# Editing a nanobody against a Micrococcaceae glucose-6-phosphate dehydrogenase

Target sequence: MLLDNDVFREFDRMVKQAFNGSPGFDRAHLMPMDAWKDEQGFHAELEIPGIDPDAVELSVERNVLKIRATRPEQATDDQLLVRERAWGAFGRDLILSDHLDVDNIHAHYEDGLLRLDIPITEKSKPKRIAITKGNRSKELTS

Starting nanobody: DVQLQASGGGSVQAGGSLRLSCVASQNIFSTYKVGWYRQVPGSQRERVALIFNGIKIYAGSVEGRFTISRDNAKNSIYLQMNNLKPEDSAVYYCRAMGSGDYWGQGTQVTVSS

Co-folded model of the target and the binder:
């Protein structure tokens, strides 16, 4: 078996939730998302072009990550000839594995993409000799 | 040396609102990871709200009720706390993390039922 059953089962739940959308958001207000996992943890990229990073909000309670973003309505709304871009509130909800270190979520918005990286908890990693690498706690705050 | 000064705490009835302020002695809030933590006696400090790379991160227990904001011109961050509950009672600390790690002295918030 390449992966532990518990890790595989939890990843399957995350994928199902991500693909089925989120409560309260229609298809036009979902952020298209790619997600994957590797030895470092869970990763996602969400498309939300044309917003300020301050318009992105994350919240975490237990094992649920709520991702929210807002695109403002066009300033010249009454002068628009065509309005095809969705605006307002966008969102997705992800169910996080207990193996993920939610206190060290790394988030970065650039070029219309929100990148999320959520590391595996130290307790959930395979036993490793490289515990002397030393960068995790000084650069990441808990 | 950077100093953080937190203020705005007080006593309020459940359902009320308070606004916390934190002022830095130097202009660090534009580049540092900054936010608010809270502590009930006998417990560890818990993250309440954080701004990192411009992105706001909230504890789920305060989502939708608390709003963090930043005013770089005033070297300040704020925490608007609405619909306060008794479990929000704590000492609130501001923190700035970058090349250094700085804490404010804390401000007491007490919410009575």
């Amino acid at each position: 078996m390449l992966l532990d059953n518990d890790v595989f089962r939890e990843f399957d739940r995350m994928v199902k939730q991500a693909f089925n959308g989120s409560p309260g958001f229609d298809r036009a207000h979902l952020m298209p998302m790619d997600a994957w996992k590797d030895e470092q943890g869970f990763h996602a990229e969400l498309e939300i072009p044309g917003i300020d990073p301050d318009a992105v909000e994350l919240s975490v309670e237990r094992n649920v990550l709520k991702i929210r973003a807002t695109r403002p309505e066009q300033a010249t709304d009454d002068q628009l000839l065509v309005r095809e871009r969705a605006w307002g509130a966008f969102g997705r909800d992800l169910i996080l594995s207990d193996h993920l270190d939610v206190d060290n979520i790394h988030a970065h918005y650039e070029d219309g993409l929100l990148r999320l990286d959520i590391p595996i908890t130290e307790k959930s990693k395979p036993k490793r000799i490289a515990i002397t690498k030393g960068n995790r706690s000084k650069e990441l705050t808990s | 040396d950077v100093q953080l000064q937190a203020s705005g705490g007080g006593s309020v009835q459940a359902g009320g609102s308070l606004r916390l302020s934190c002022v830095a002695s130097q202009n660090i809030f534009s580049t540092y990871k900054v936010g608010w933590y809270r502590q009930v006696p006998g417990s560890q400090r818990e993250r309440v709200a954080l701004i990192f790379n411009g992105i706001k991160i909230y504890a789920g227990s305060v989502e939708g009720r608390f709003t963090i904001s930043r005013d770089n011109a005033k070297n300040s961050i704020y925490l608007q706390m609405n619909n306060l509950k008794p479990e929000d009672s704590a000492v609130y600390y501001c923190r700035a993390m970058g090349s250094g790690d700085y804490w404010g002295q804390g401000t007491q918030v007490t919410v009575s039922s």

The target is annotated as glucose-6-phosphate dehydrogenase from Micrococcaceae and may be one domain of it. The site includes a helical turn at Pro53 and Asp54, a strand from Val56 to Glu61, a loop from Val102 to Ile105, and a strand from His106 to Tyr109.

All structures and outcomes here are computed, so each verdict rests on a predicted interface and none on an assay. Residues are numbered sequentially along each chain, without an antibody numbering scheme. Each step edits the best design so far, called the reference. At first this is the starting nanobody, which has no reliably predicted position on the target.

## Step 1: arginine in place of Tyr58, lysine in place of Arg95

Binder Tyr58 lies in CDR2 and Arg95 in CDR3, and neither has contacts that can be assigned. Predicted affinity is lower with these edits. The variant also lacks a reliable pose, so the cause is unclear.

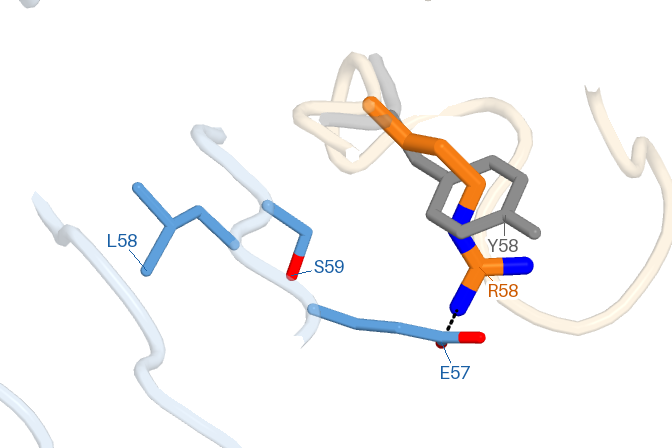
Arginine (orange) in place of binder Tyr58 (gray), with target Glu57, Leu58 and Ser59 (blue). Each close-up shows one of several predicted models, with close polar atoms joined by dashes; some don't hold up in repeat predictions, and the text doesn't count them.

## Step 2: valine in place of Gly54

This edit adds a branched side chain to CDR2, where the glycine has no known partner. The variant scores below the reference. Valine may restrict the loop's backbone, but no dependable pose supports that idea.

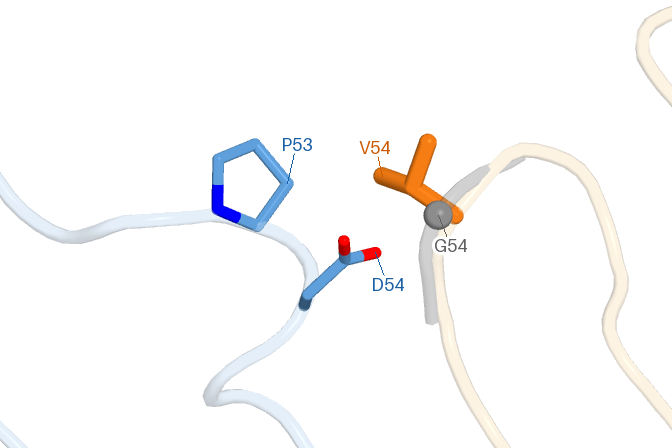
Valine in place of binder Gly54, with target Pro53 and Asp54.

## Step 3: valine in place of Ile55

The next CDR2 residue, also without established contacts, is shortened by one carbon. Predicted binding is weaker. Placement stays uncertain, so no particular contact can be blamed.

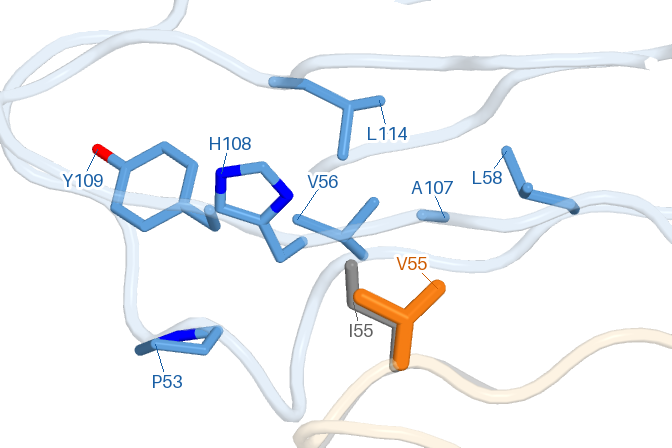
Valine in place of binder Ile55, with target residues including Val56, Leu58 and Ala107.

## Step 4: phenylalanine in place of Ile55, glutamate in place of Arg95

CDR2 gains an aromatic ring and a CDR3 charge is reversed, both at positions with no known partners. The pair is inferior by the score. It yields no trustworthy pose, and the two effects cannot be separated.

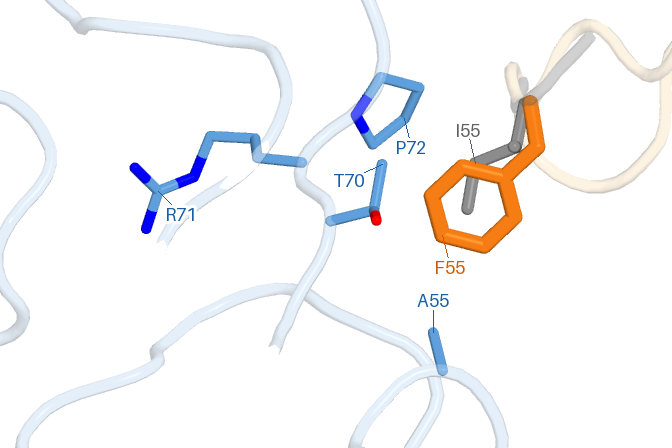
Phenylalanine in place of binder Ile55, with the old binder overlaid on the new pose and target Ala55, Thr70, Arg71 and Pro72.

## Step 5: glutamine in place of Lys56

A neutral amide replaces a positive charge in CDR2, where the lysine's contacts are undefined. Predicted affinity is lower, and the binder still has no settled position.

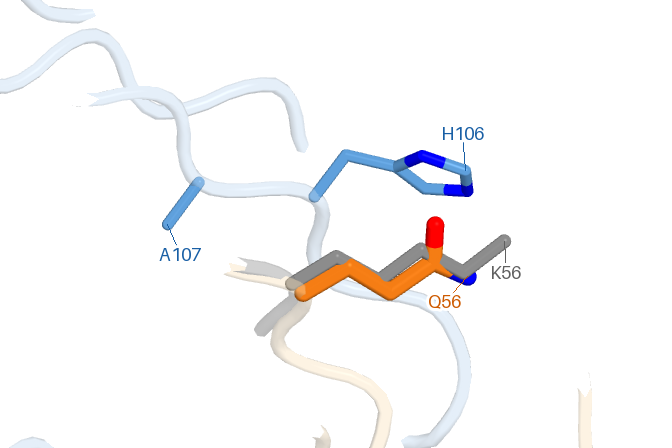
Glutamine in place of binder Lys56, with the old binder overlaid on the new pose and target His106 and Ala107.

## Step 6: isoleucine in place of Lys56

The same lysine now gives way to a hydrophobic residue. This variant scores below the reference and remains unplaced. Both substitutions remove the charge, which may matter, though no contacts confirm it.

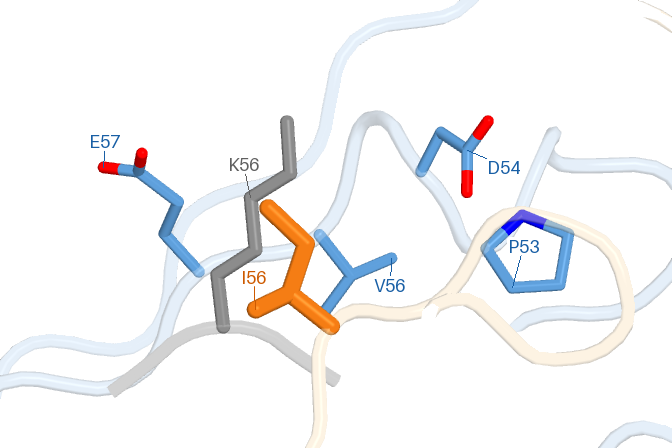
Isoleucine in place of binder Lys56, with target Pro53, Asp54, Val56 and Glu57.

## Step 7: glutamate in place of Phe52, aspartate in place of Gly54

Two acidic side chains enter CDR2, replacing residues with no assignable contacts. Predicted binding is far stronger, and a well-defined pose appears. Binder Glu52 rests against target His106 and hydrogen-bonds to it and to the backbone of Ala107. Binder Asp54 lies against target Pro53.

A carboxylate can accept hydrogen bonds that phenylalanine cannot, which plausibly helps anchor the loop, although neither edit is tested alone. Both are carried into the new reference.

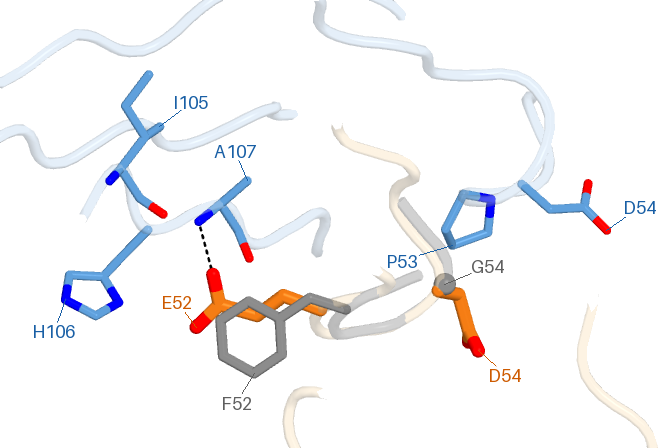
Glutamate and aspartate in place of binder Phe52 and Gly54, with target residues including Pro53, His106 and Ala107.

## Step 8: leucine in place of Ile55, phenylalanine in place of Ile57

In the reference, binder Ile55 nestles among target Val56, Leu58, Ala107, His108 and Tyr109. Binder Ile57, also in CDR2, touches target Leu58. The variant scores far below the reference and loses the defined pose. Both replacements are hydrophobic, so shape probably matters here, though either edit could be responsible.

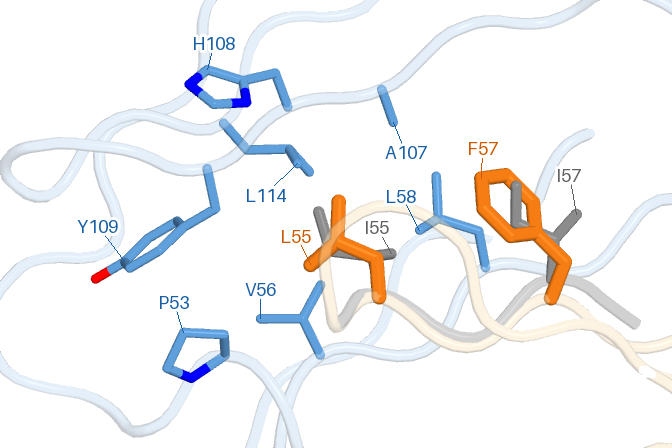
Leucine and phenylalanine in place of binder Ile55 and Ile57, with target residues including Val56, Leu58 and Tyr109.

## Step 9: histidine in place of Glu52, alanine in place of Tyr58

Binder Glu52 hydrogen-bonds to target His106 and Ala107. Binder Tyr58 lies against target Glu57 and Ser59, while its backbone pairs with Leu58 and Val60. Predicted affinity is much lower, and the placement becomes unreliable. Losing the carboxylate, the ring's packing or both could account for this.

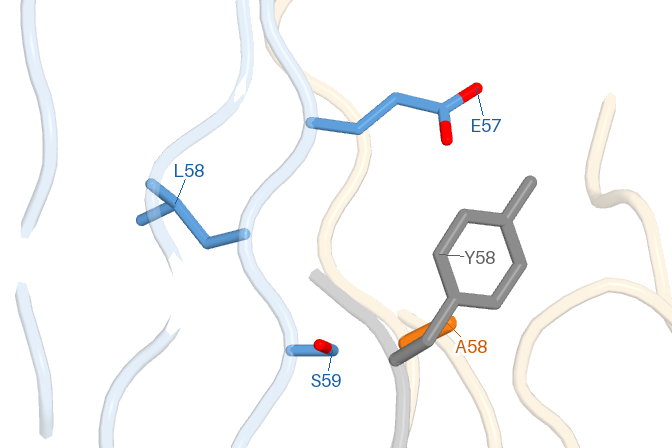
Alanine in place of binder Tyr58, with the variant overlaid on the earlier pose and target Glu57, Leu58 and Ser59.

## Step 10: arginine in place of Lys33

Binder Lys33, in CDR1, only grazes target Ile105 and His106. The arginine variant is superior by the score. Arg33 hydrogen-bonds to the backbone of Ile105 and lies against His106, and binder Ile57 gains contact with Ile105. Arginine's longer reach and flat guanidinium group probably suit this surface better. The edit joins the reference.

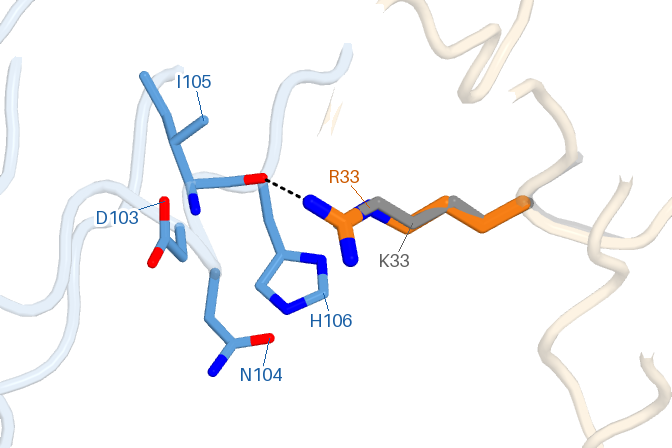
Arginine in place of binder Lys33, with target Asp103, Asn104, Ile105 and His106.

## Step 11: aspartate in place of Ser99

Binder Ser99, in CDR3, makes no consistent contact with the target. Predicted affinity is essentially unchanged, and the aspartate finds no steady partner either. Elsewhere, binder Arg47 loses a salt bridge to target Asp103, and binder Ile57 leaves target Ile105, suggesting that these contacts matter little. The reference keeps serine.

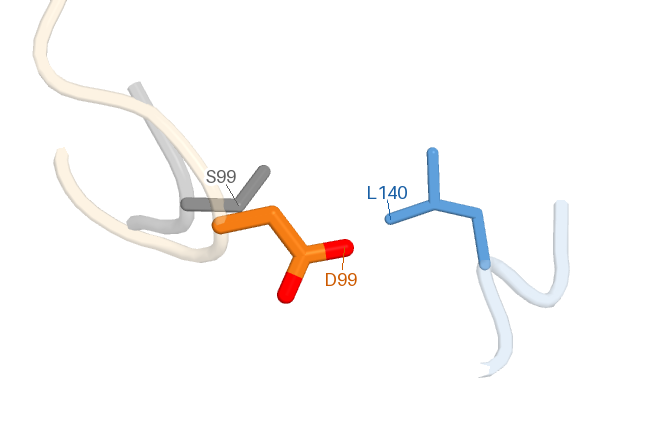
Aspartate in place of binder Ser99, with target Leu140.

## Step 12: tryptophan in place of Ile55, phenylalanine in place of Ile57

Binder Ile55 now touches target Pro53, Val56, Leu58, Ala107 and His108, while Ile57 touches Leu58 and Ile105. With both rings introduced, predicted binding is much weaker and no reliable pose remains. Crowding is plausible, but Phe57 is shared with step 8 and could explain both results.

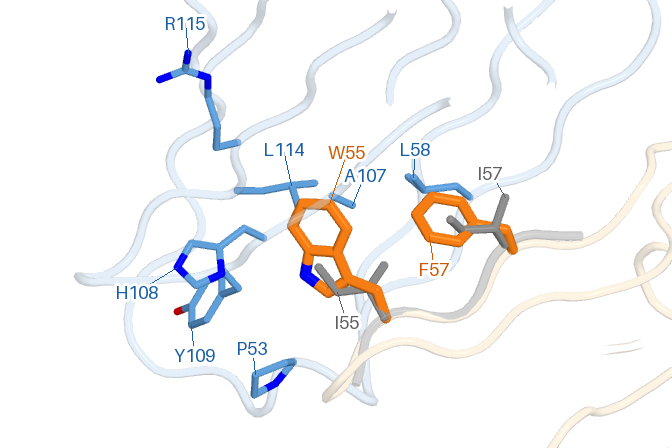
Tryptophan and phenylalanine in place of binder Ile55 and Ile57, overlaid on the earlier pose with target residues including Pro53, Leu58 and Tyr109.

## Step 13: tyrosine in place of Lys56, threonine in place of Ile57

Binder Lys56 forms backbone hydrogen bonds with target Val56 and Leu58, and Ile57 rests on target Leu58 and Ile105. The variant is far inferior by the score, with no dependable placement. Tyrosine could in principle keep the backbone bonds, so a poor side-chain fit at either position may be the cause.

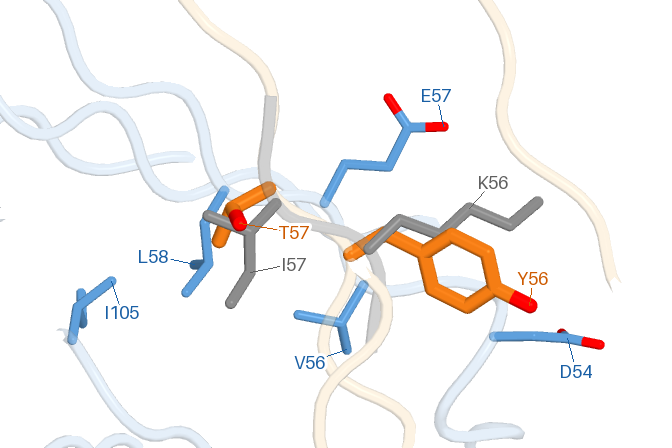
Tyrosine and threonine in place of binder Lys56 and Ile57, overlaid on the earlier pose with target residues including Val56, Glu57, Leu58 and Ile105.

## Step 14: threonine in place of Ile55

This edit keeps the branching but puts a smaller, polar side chain where isoleucine meets target Pro53, Val56, Leu58, Ala107 and His108. Predicted affinity is far lower, and the pose is lost. This single edit shows that position 55 matters in the docked design. Threonine probably underfills the largely hydrophobic patch and leaves its hydroxyl without a good partner.

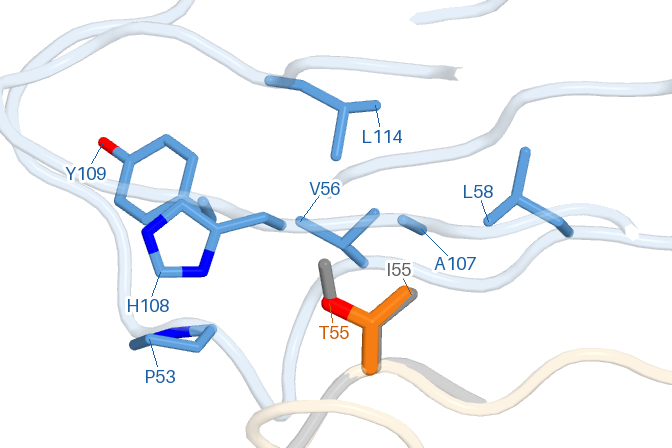
Threonine in place of binder Ile55, with target residues including Pro53, Val56, Leu58 and Ala107.

## Step 15: tryptophan in place of Tyr58, isoleucine in place of Met97

Binder Tyr58 lies against target Glu57 and pairs through its backbone with Leu58 and Val60. Met97, in CDR3, has no steady target contact. The variant scores above the reference.

Trp58 keeps the backbone pairing, hydrogen-bonds to target Glu57 and covers both Glu57 and Ser59. Binder Lys56 also gains contact with Glu57, while the Arg47 salt bridge and the contact between binder Ile57 and target Ile105 drop out. Ile97 makes no lasting contact, so the broad indole and its NH donor are the likelier explanation, though the edits are not separated. Both are kept.

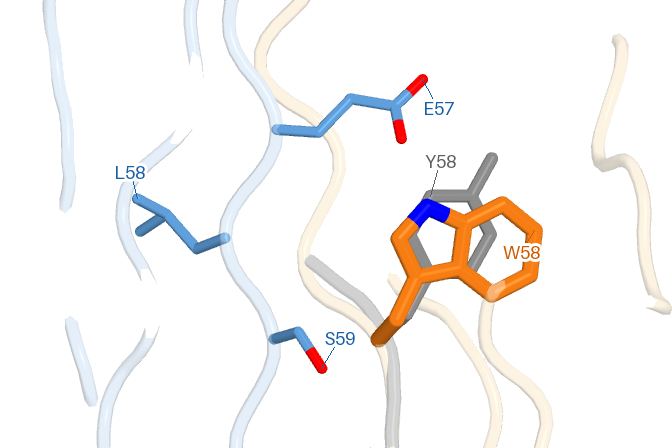
Tryptophan in place of binder Tyr58, with target Glu57, Leu58 and Ser59.

## The resulting design

The best design carries Arg33, Glu52, Asp54, Trp58 and Ile97. It scores far above the starting nanobody and has a confidently predicted interface.

Final nanobody: DVQLQASGGGSVQAGGSLRLSCVASQNIFSTYRVGWYRQVPGSQRERVALIENDIKIWAGSVEGRFTISRDNAKNSIYLQMNNLKPEDSAVYYCRAIGSGDYWGQGTQVTVSS

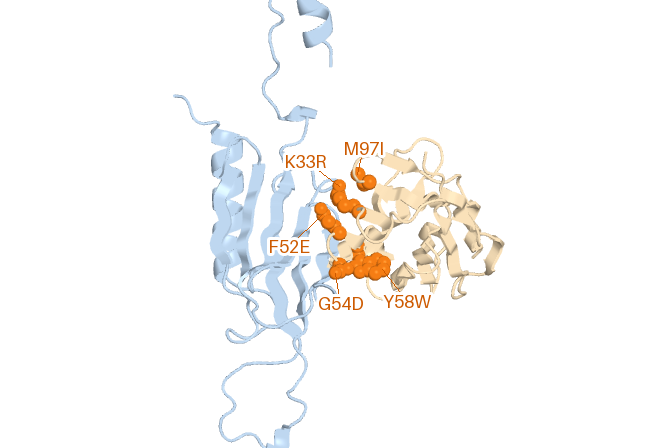
The final complex, with the target pale blue, the binder pale orange and side chains that differ from the start as orange spheres.

## What this target wants from a binder

The predictions favor an interface led by CDR2 and paired with the target like an extra strand. The backbones of binder Lys56, Trp58 and framework Gly60 hydrogen-bond along target Val56, Leu58 and Val60. Other framework residues flank this pairing: Glu63 bonds to target Ser59, and Arg47 to the backbone of target Val102 and Asp103.

Among binder side chains, the predictions favor isoleucine at 55, in the patch around target Val56, Leu58 and Ala107, and arginine at 33, against target His106. On the evidence of paired edits, they also favor glutamate at 52 for His106 and Ala107, aspartate at 54 beside Pro53, and a large aromatic hydrogen-bond donor at 58 over Glu57 and Ser59.

They argue against shrinking Ile55, making it polar or replacing Lys56. Rings at 55, phenylalanine or threonine at 57, and arginine or alanine at 58 also accompany weaker predicted binding, but only in combination with other edits. The CDR3 positions tried make no steady contact with the target.